# Minibinder substitutions against chloramphenicol acetyltransferase

Target, chloramphenicol acetyltransferase: MIYTKDLLGDRYSIGDYTYGKPRVVSWGEGTSLRIGKYCSISTHVIIFLGSEHRTDWVSTYPFPYLWKEASSTKGHPFSKGDVIIGNDVYIGYHVTILSGVAIGDGAAIGAGSVVTKDVPPYAIVAGNPARIVRYRFDEETIHKLLQIKWWNWPDEKVKENIHLICCDSIDAFIKKFG

Starting binder: SRALRELYRFKDEFVEELDRVIERNRGNPDPGEVWDQQQRMLREFLRQVFLRFGELLTREEIPEVLSLFF

This is the structural model for those sequences.
Amino acid sequence: MIYTKDLLGDRYSIGDYTYGKPRVVSWGEGTSLRIGKYCSISTHVIIFLGSEHRTDWVSTYPFPYLWKEASSTKGHPFSKGDVIIGNDVYIGYHVTILSGVAIGDGAAIGAGSVVTKDVPPYAIVAGNPARIVRYRFDEETIHKLLQIKWWNWPDEKVKENIHLICCDSIDAFIKKFG
Amino acid sequence: SRALRELYRFKDEFVEELDRVIERNRGNPDPGEVWDQQQRMLREFLRQVFLRFGELLTREEIPEVLSLFF
Repeated sequence: MIYTKDLLGDRYSIGDYTYGKPRVVSWGEGTSLRIGKYCSISTHVIIFLGSEHRTDWVSTYPFPYLWKEASSTKGHPFSKGDVIIGNDVYIGYHVTILSGVAIGDGAAIGAGSVVTKDVPPYAIVAGNPARIVRYRFDEETIHKLLQIKWWNWPDEKVKENIHLICCDSIDAFIKKFG
Repeated sequence: SRALRELYRFKDEFVEELDRVIERNRGNPDPGEVWDQQQRMLREFLRQVFLRFGELLTREEIPEVLSLFF
């Protein structure tokens, strides 16, 4: 089994058990990527850590990156900031994530989505640009899950309670741990 | 094996159709419609995989093929 941290963990903070091989695009803007635990990252996922062009400069051409004569100038290309992906996040086939985006714990991103803004915890989003379809659970349940943070449990606790984690009864899980 | 090659071909055909659906939904303002269509397609794909390749699903080597959508 090859996990994402085996591929990217020397460059970025990647949690245990996250799998998938996202393409990470950077032009040296100094921004970084964090991905939590237990994420499922499908194929053809692209994460931009920058590569933005200035449309408010005289030129949109990234002279500072491409031309020696401009190499001491900073700010083009630019980044809107780090990309932060939480825990237990599903990222569907062919998703594109732009710089500066935070994706909350338990979120699900539909195939082909272009994520241009933060995704709240436990939100389901889809489309280009991605917009909220709905939340996985009601607000009270989400609050309890974010307090429980089962993804931080030691492996033995996860194994002992695997039948409640791999279950379609959220009420049973919340009743025991909530 | 021949069964595994056929599973990969079926997966590739599904990916091609999913790509077409993604393209048709460019600009679709209704994210619920986009999500629901994808879920229907994935459910049907899984049903066919189970029906046609069920014996392969008892092996650990299948997760790579199915990781696209799980």

All structures and binding outcomes here are computed predictions, not experimental measurements.

## Design 1: V15L/V34I

In the starting binder, V15 on helix 1 rests against target Y93, and V34 on helix 2 against target A126. Enlarging both is predicted to strengthen binding, and this design becomes the incumbent. L15 and I34 keep the same partners, so the added carbon probably fills space beside them. Neither substitution is tested alone, so neither can take the credit.

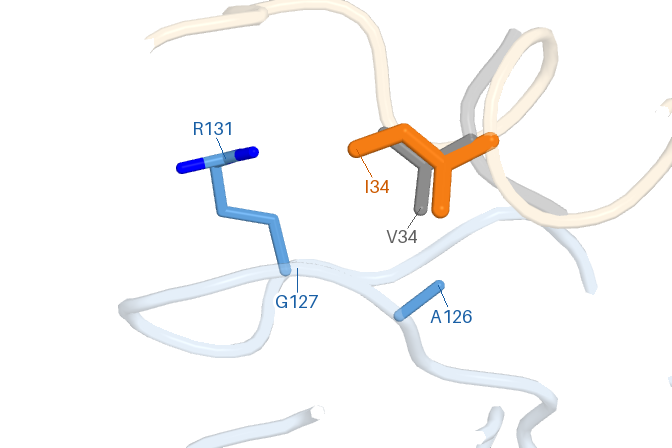
V34I near target A126, G127 and R131, with the old side chain gray, the new one orange and target residues blue. Each close-up shows one of several predicted models, with close polar atoms joined by dashes; the description keeps to bonds found in a majority of the models.

## Design 2: E64D

Binder E64, on helix 3, has no lasting contact with the target. Shortening it to aspartate leaves predicted binding about the same, and the incumbent stays. D64 finds no steady partner either, and retaining the charge at an unengaged position presumably disturbs little.

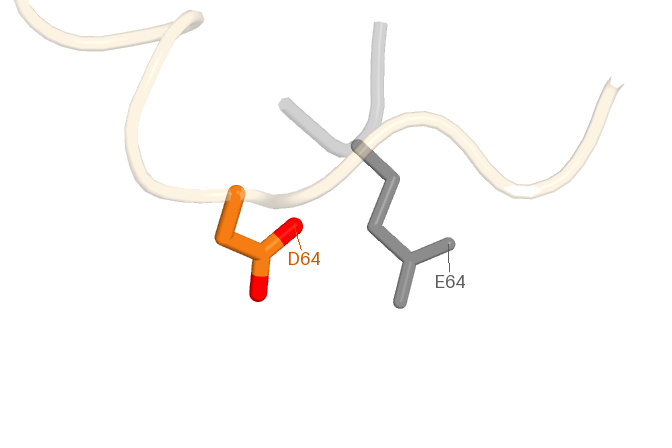
E64D, with the old binder laid onto the new pose and no target residue close enough to draw.

## Design 3: P31E

Binder P31, at the start of helix 2, nestles against target A126, R131 and V133. With glutamate here, the modelled interface deteriorates sharply, so P31 stays. The variant cannot be placed reliably on the target. A likely explanation is that a long, charged side chain suits this largely nonpolar patch poorly, despite the nearby arginine.

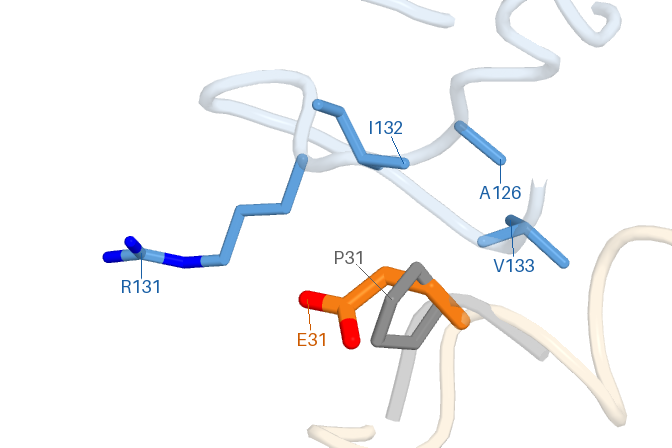
P31E with target A126, R131, I132 and V133.

## Design 4: F69V

This substitution trims binder F69, a helix 3 residue with no consistent target contact, to valine. The result is a better predicted binder and the new incumbent. The V69 backbone hydrogen-bonds to target S42, and binder D19 gains a hydrogen bond to target H94. Since the new local contact uses the backbone, removing the bulky ring may simply let helix 3 settle against the target.

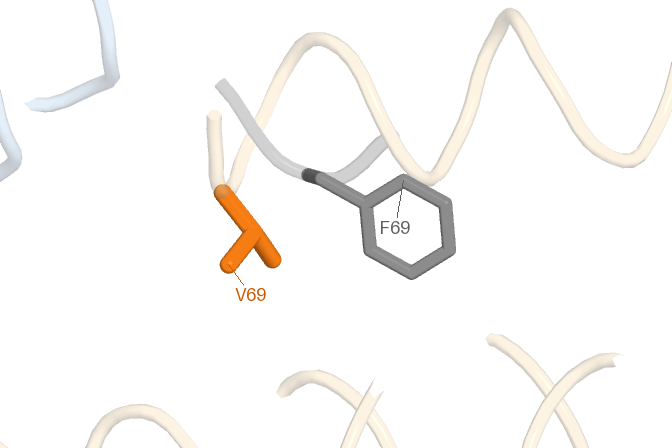
F69V, with no target residue close enough to draw.

## Design 5: V69Q

Glutamine replaces binder V69, whose backbone bonds to target S42. The modelled interaction gets weaker, and valine is kept. Q69 makes no stable target contact, and the bond from binder D19 to target H94 disappears. A longer, polar side chain seems to undo the seating that valine allows.

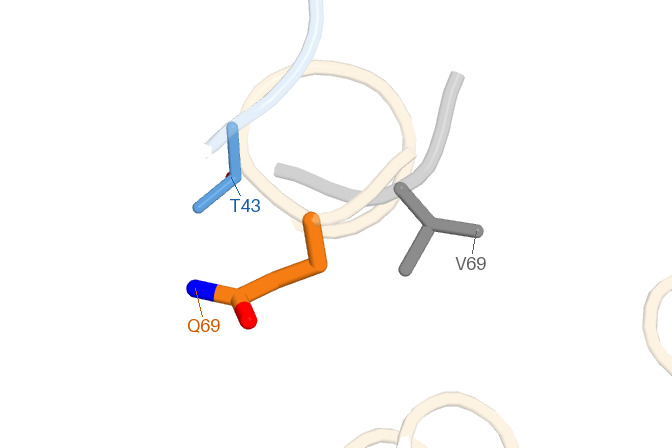
V69Q with target T43.

## Design 6: P31A

Alanine takes the place of binder P31 against target A126, R131 and V133. Predicted binding is essentially unchanged, and the incumbent keeps proline. A31 still meets target A126 and R131 but not V133, and binder D19 loses its bond to target H94. Set beside P31E, this suggests that being small and nonpolar matters more than the proline ring. It also suggests that the H94 bond is dispensable.

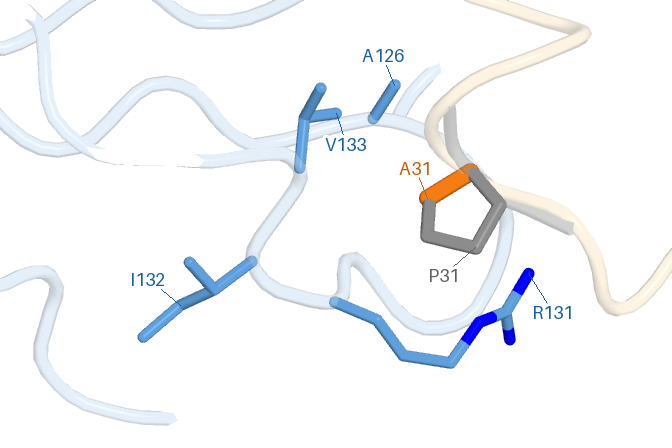
P31A with target A126, R131, I132 and V133.

## Design 7: D19I

On helix 1, binder D19 lies against target Y93 and hydrogen-bonds to both Y93 and H94. Isoleucine is predicted to weaken binding greatly and is not carried forward. I19 still touches Y93, but its side chain cannot hydrogen-bond, and binder I22 loses contact with that tyrosine. Because design 6 tolerates losing the H94 bond, the more damaging loss is probably the bond to Y93, along with the neighboring packing.

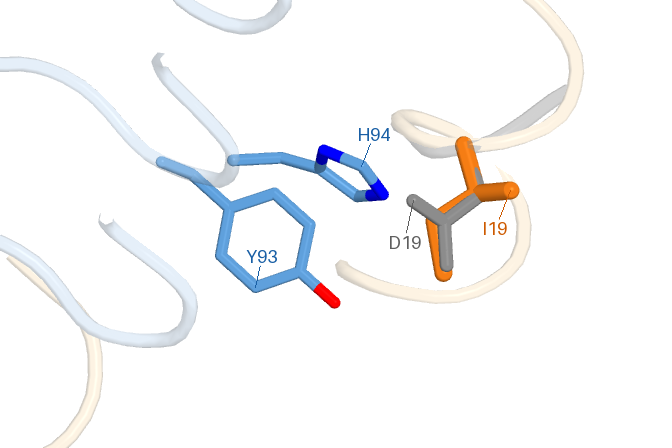
D19I with target Y93 and H94.

## Design 8: V69S

Binder V69, with its backbone bond to target S42, now becomes serine. This gives a poorer predicted binder, so the incumbent stands. S69 preserves that bond and the backbone of binder F70 gains one to target Y90, while binder D19 lets go of target H94. The S42 bond alone is evidently not enough. Comparing phenylalanine, glutamine and serine with valine suggests that position 69 prefers a side chain that is both compact and nonpolar.

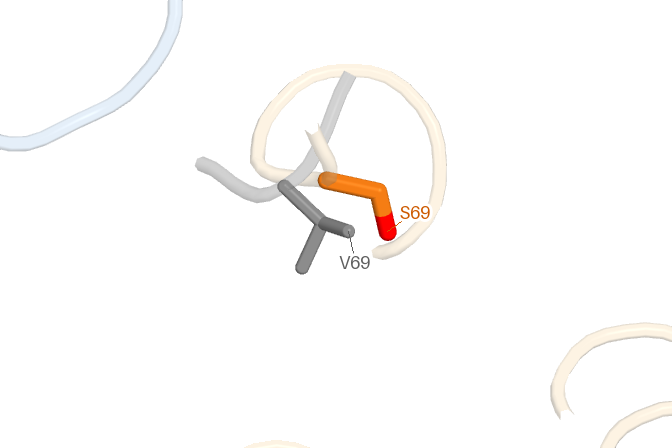
V69S, with no target residue near enough to show.

## Design 9: W35H/Q38D

Both positions lie on binder helix 2. W35 spreads across target Y90, G110, I124 and V133, while Q38 touches target A111 and hydrogen-bonds to its backbone. The modelled interaction gets much weaker, and both substitutions are dropped. No dependable bound arrangement emerges. Histidine probably covers too little of the nonpolar surface, and aspartate is shorter than glutamine and lacks its amide donor, but their effects cannot be separated.

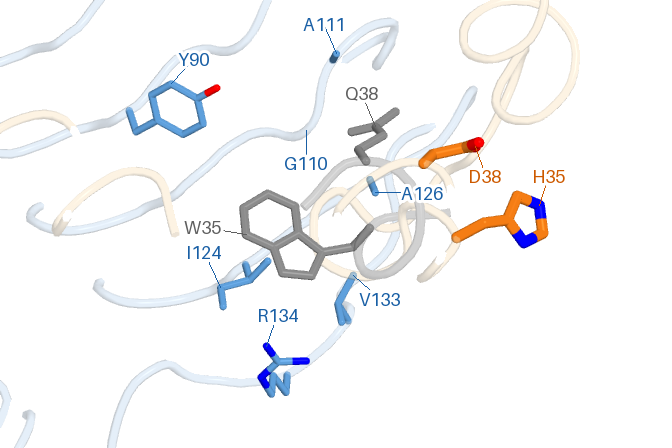
W35H/Q38D laid onto the earlier design's pose, with target Y90, G110, A111, I124, A126, V133 and R134.

## Design 10: I34F

Phenylalanine replaces binder I34, which sits against target A126. The modelled interface deteriorates, and isoleucine remains. F34 contacts target G127 instead of A126, while binder Q38 picks up target G110. The ring may be too large for the space over A126, and the new contacts apparently do not compensate.

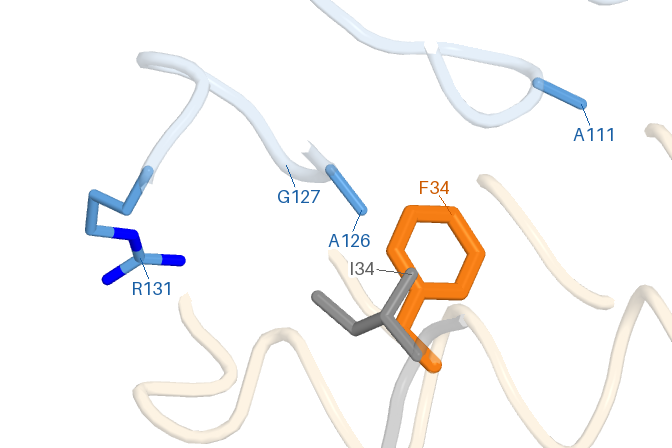
I34F with target A111, A126, G127 and R131.

## Design 11: P63G

Binder P63, on helix 3, only grazes target M1. Changing it to glycine is predicted to strengthen binding, making this design the incumbent. G63 is just as marginally in touch with M1, so the contacts do not explain the gain. Removing proline's rigid ring might let helix 3 adjust its position.

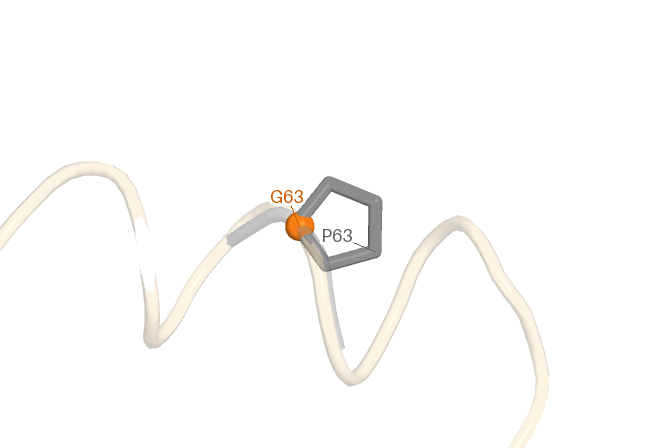
P63G, with no target residue close enough to draw.

## Design 12: I34M

Binder I34, the partner of target A126, is exchanged for the longer, unbranched methionine. The variant is a poorer predicted binder and is set aside. Like F34, M34 shifts to target G127. Elsewhere, binder W35 reaches target A108 and the backbone of binder F70 bonds to target Y19. Both replacements for isoleucine give up A126, suggesting that a compact, branched side chain fits there best.

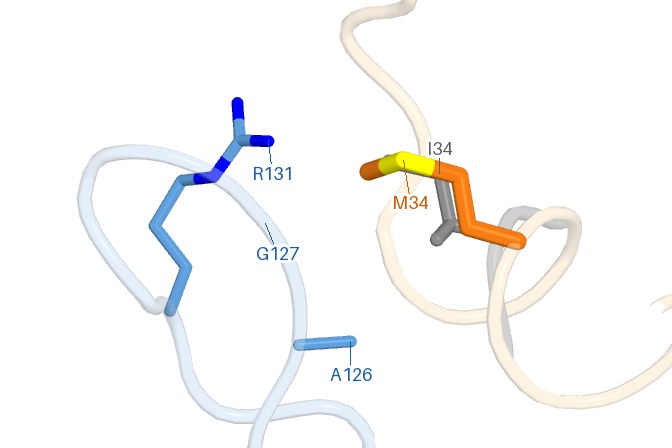
I34M with target A126, G127 and R131.

## Design 13: R26K/L68S

Binder R26, on helix 1, brushes target N128. Binder L68, on helix 3, uses its backbone to hydrogen-bond with target S42 and T43, including the T43 backbone. Together the substitutions are predicted to weaken binding, and neither is kept. K26 has no steady partner, and S68 loses those bonds and only skims T43. Binder D19 also loses its bond to target H94, although the backbone of binder F70 gains one to target Y19. Leucine may help hold its own backbone in a bonding position, but a contribution from R26K cannot be excluded.

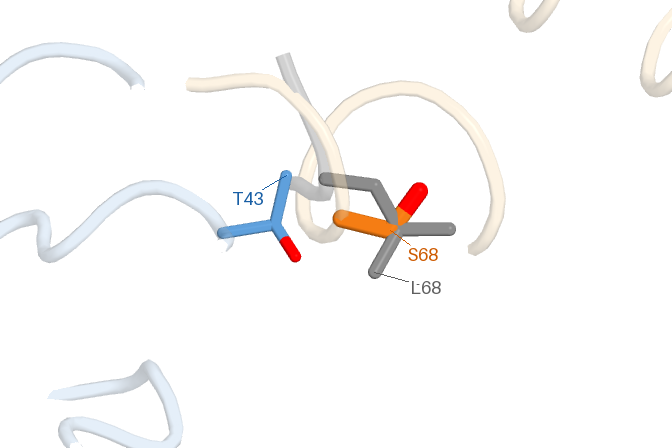
L68S with target T43.

## Design 14: P31A

Alanine again replaces binder P31 beside target A126, R131 and V133, this time in a binder carrying G63. The modelled interaction is about as strong as the incumbent's, so proline stays. A31 retains A126 and R131 and gives up V133, with no contact lost elsewhere. This supports the inference that a small nonpolar residue suffices here.

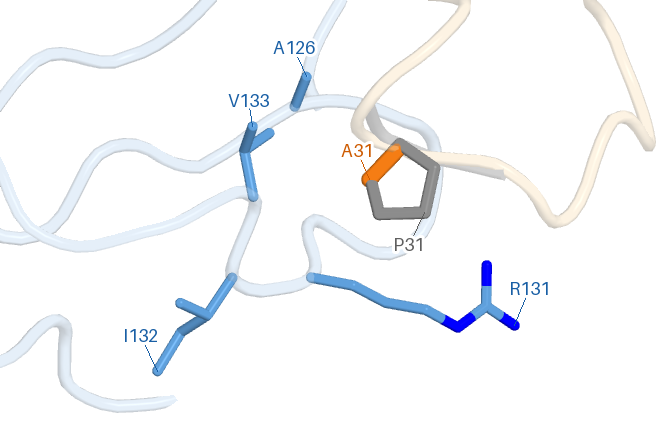
P31A with target A126, R131, I132 and V133.

## Design 15: I22V/F70L

Binder I22, on helix 1, fits against target Y93, A111 and G112. F70, in the binder's terminal loop, lightly contacts target Y19, S40, S42 and Y90. Shrinking both yields a far poorer predicted binder, and the incumbent holds. V22 keeps A111 and G112 but no longer reaches Y93. L70 skims target Y19, I41, S42 and Y90, and binder W35 gains target A108. Design 7 also separates position 22 from Y93, which points to that contact as important, although I22V is not tested alone.

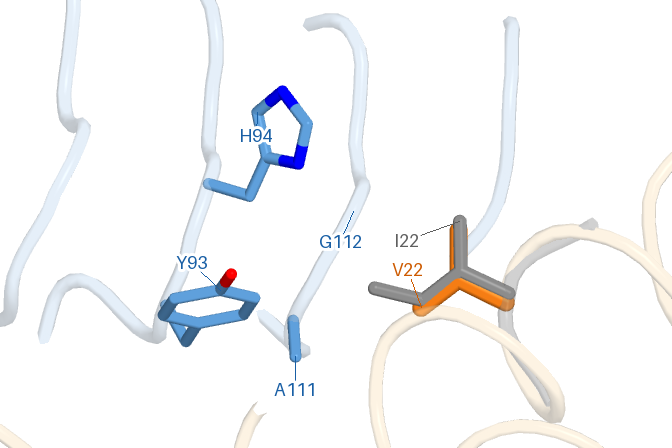
I22V with target Y93, H94, A111 and G112.

## Design 16: W35D/Q38P

Aspartate replaces binder W35 over target Y90, G110, I124 and V133, and proline replaces binder Q38, which bonds to the backbone of target A111. The modelled interface deteriorates severely, and the incumbent is retained. The prediction settles on no trustworthy binding geometry. Aspartate brings charge to a nonpolar patch, while proline removes the bonding amide and may distort helix 2. Either could account for the loss.

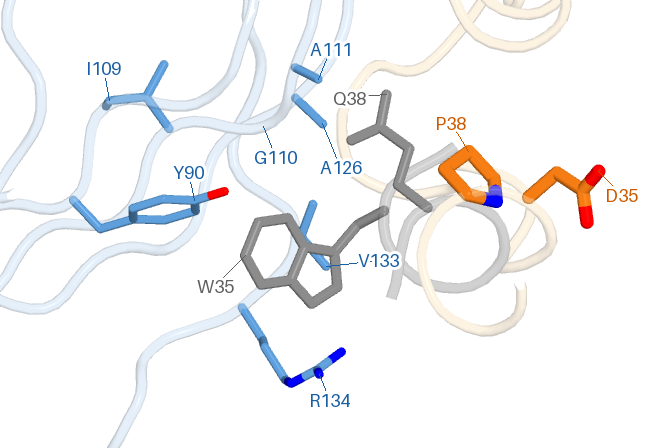
W35D/Q38P laid onto the earlier design's pose, with target Y90, I109, G110, A111, A126, V133 and R134.

## The resulting binder

The best overall is design 11, which carries V15L/V34I/P63G/F69V. It is a far better predicted binder than the start, and its interface is modelled with confidence.

Sequence: SRALRELYRFKDEFLEELDRVIERNRGNPDPGEIWDQQQRMLREFLRQVFLRFGELLTREEIGEVLSLVF

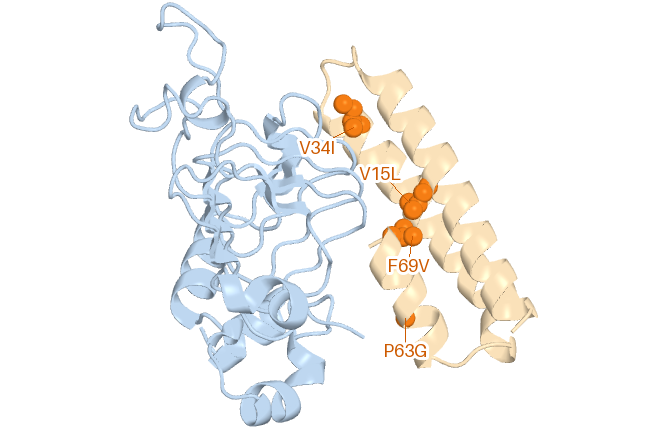
The whole final complex, with the target pale blue, the binder pale orange and side chains that differ from the start as orange spheres.

## What this target wants from a binder

On helix 1, the predictions favor aliphatic side chains around target Y93, supplied by binder L15, L18 and I22, together with a hydrogen-bonding partner at D19.

On helix 2, they favor proline or alanine at binder position 31 and isoleucine at 34, both against target A126. Binder W35 provides a broad aromatic surface over target Y90, G110, I124 and V133, and the amide of binder Q38 reaches the backbone of target A111. Nearby, the backbones of binder N28 and P29 bond to target R131, and binder D36 forms a salt bridge with target R134, though no substitution tests these positions.

On helix 3, binder S67 rests against target Y19, while the backbone of binder L68 and V69 engages the target loop at S42 and T43. The predictions favor keeping leucine at 68, with valine at 69 and glycine over proline at 63.

They disfavor glutamate at binder position 31, isoleucine at 19, long or aromatic residues at 34, and bulky or polar ones at 69. On the evidence of paired substitutions, they also argue against shortening I22 or giving up W35 and Q38.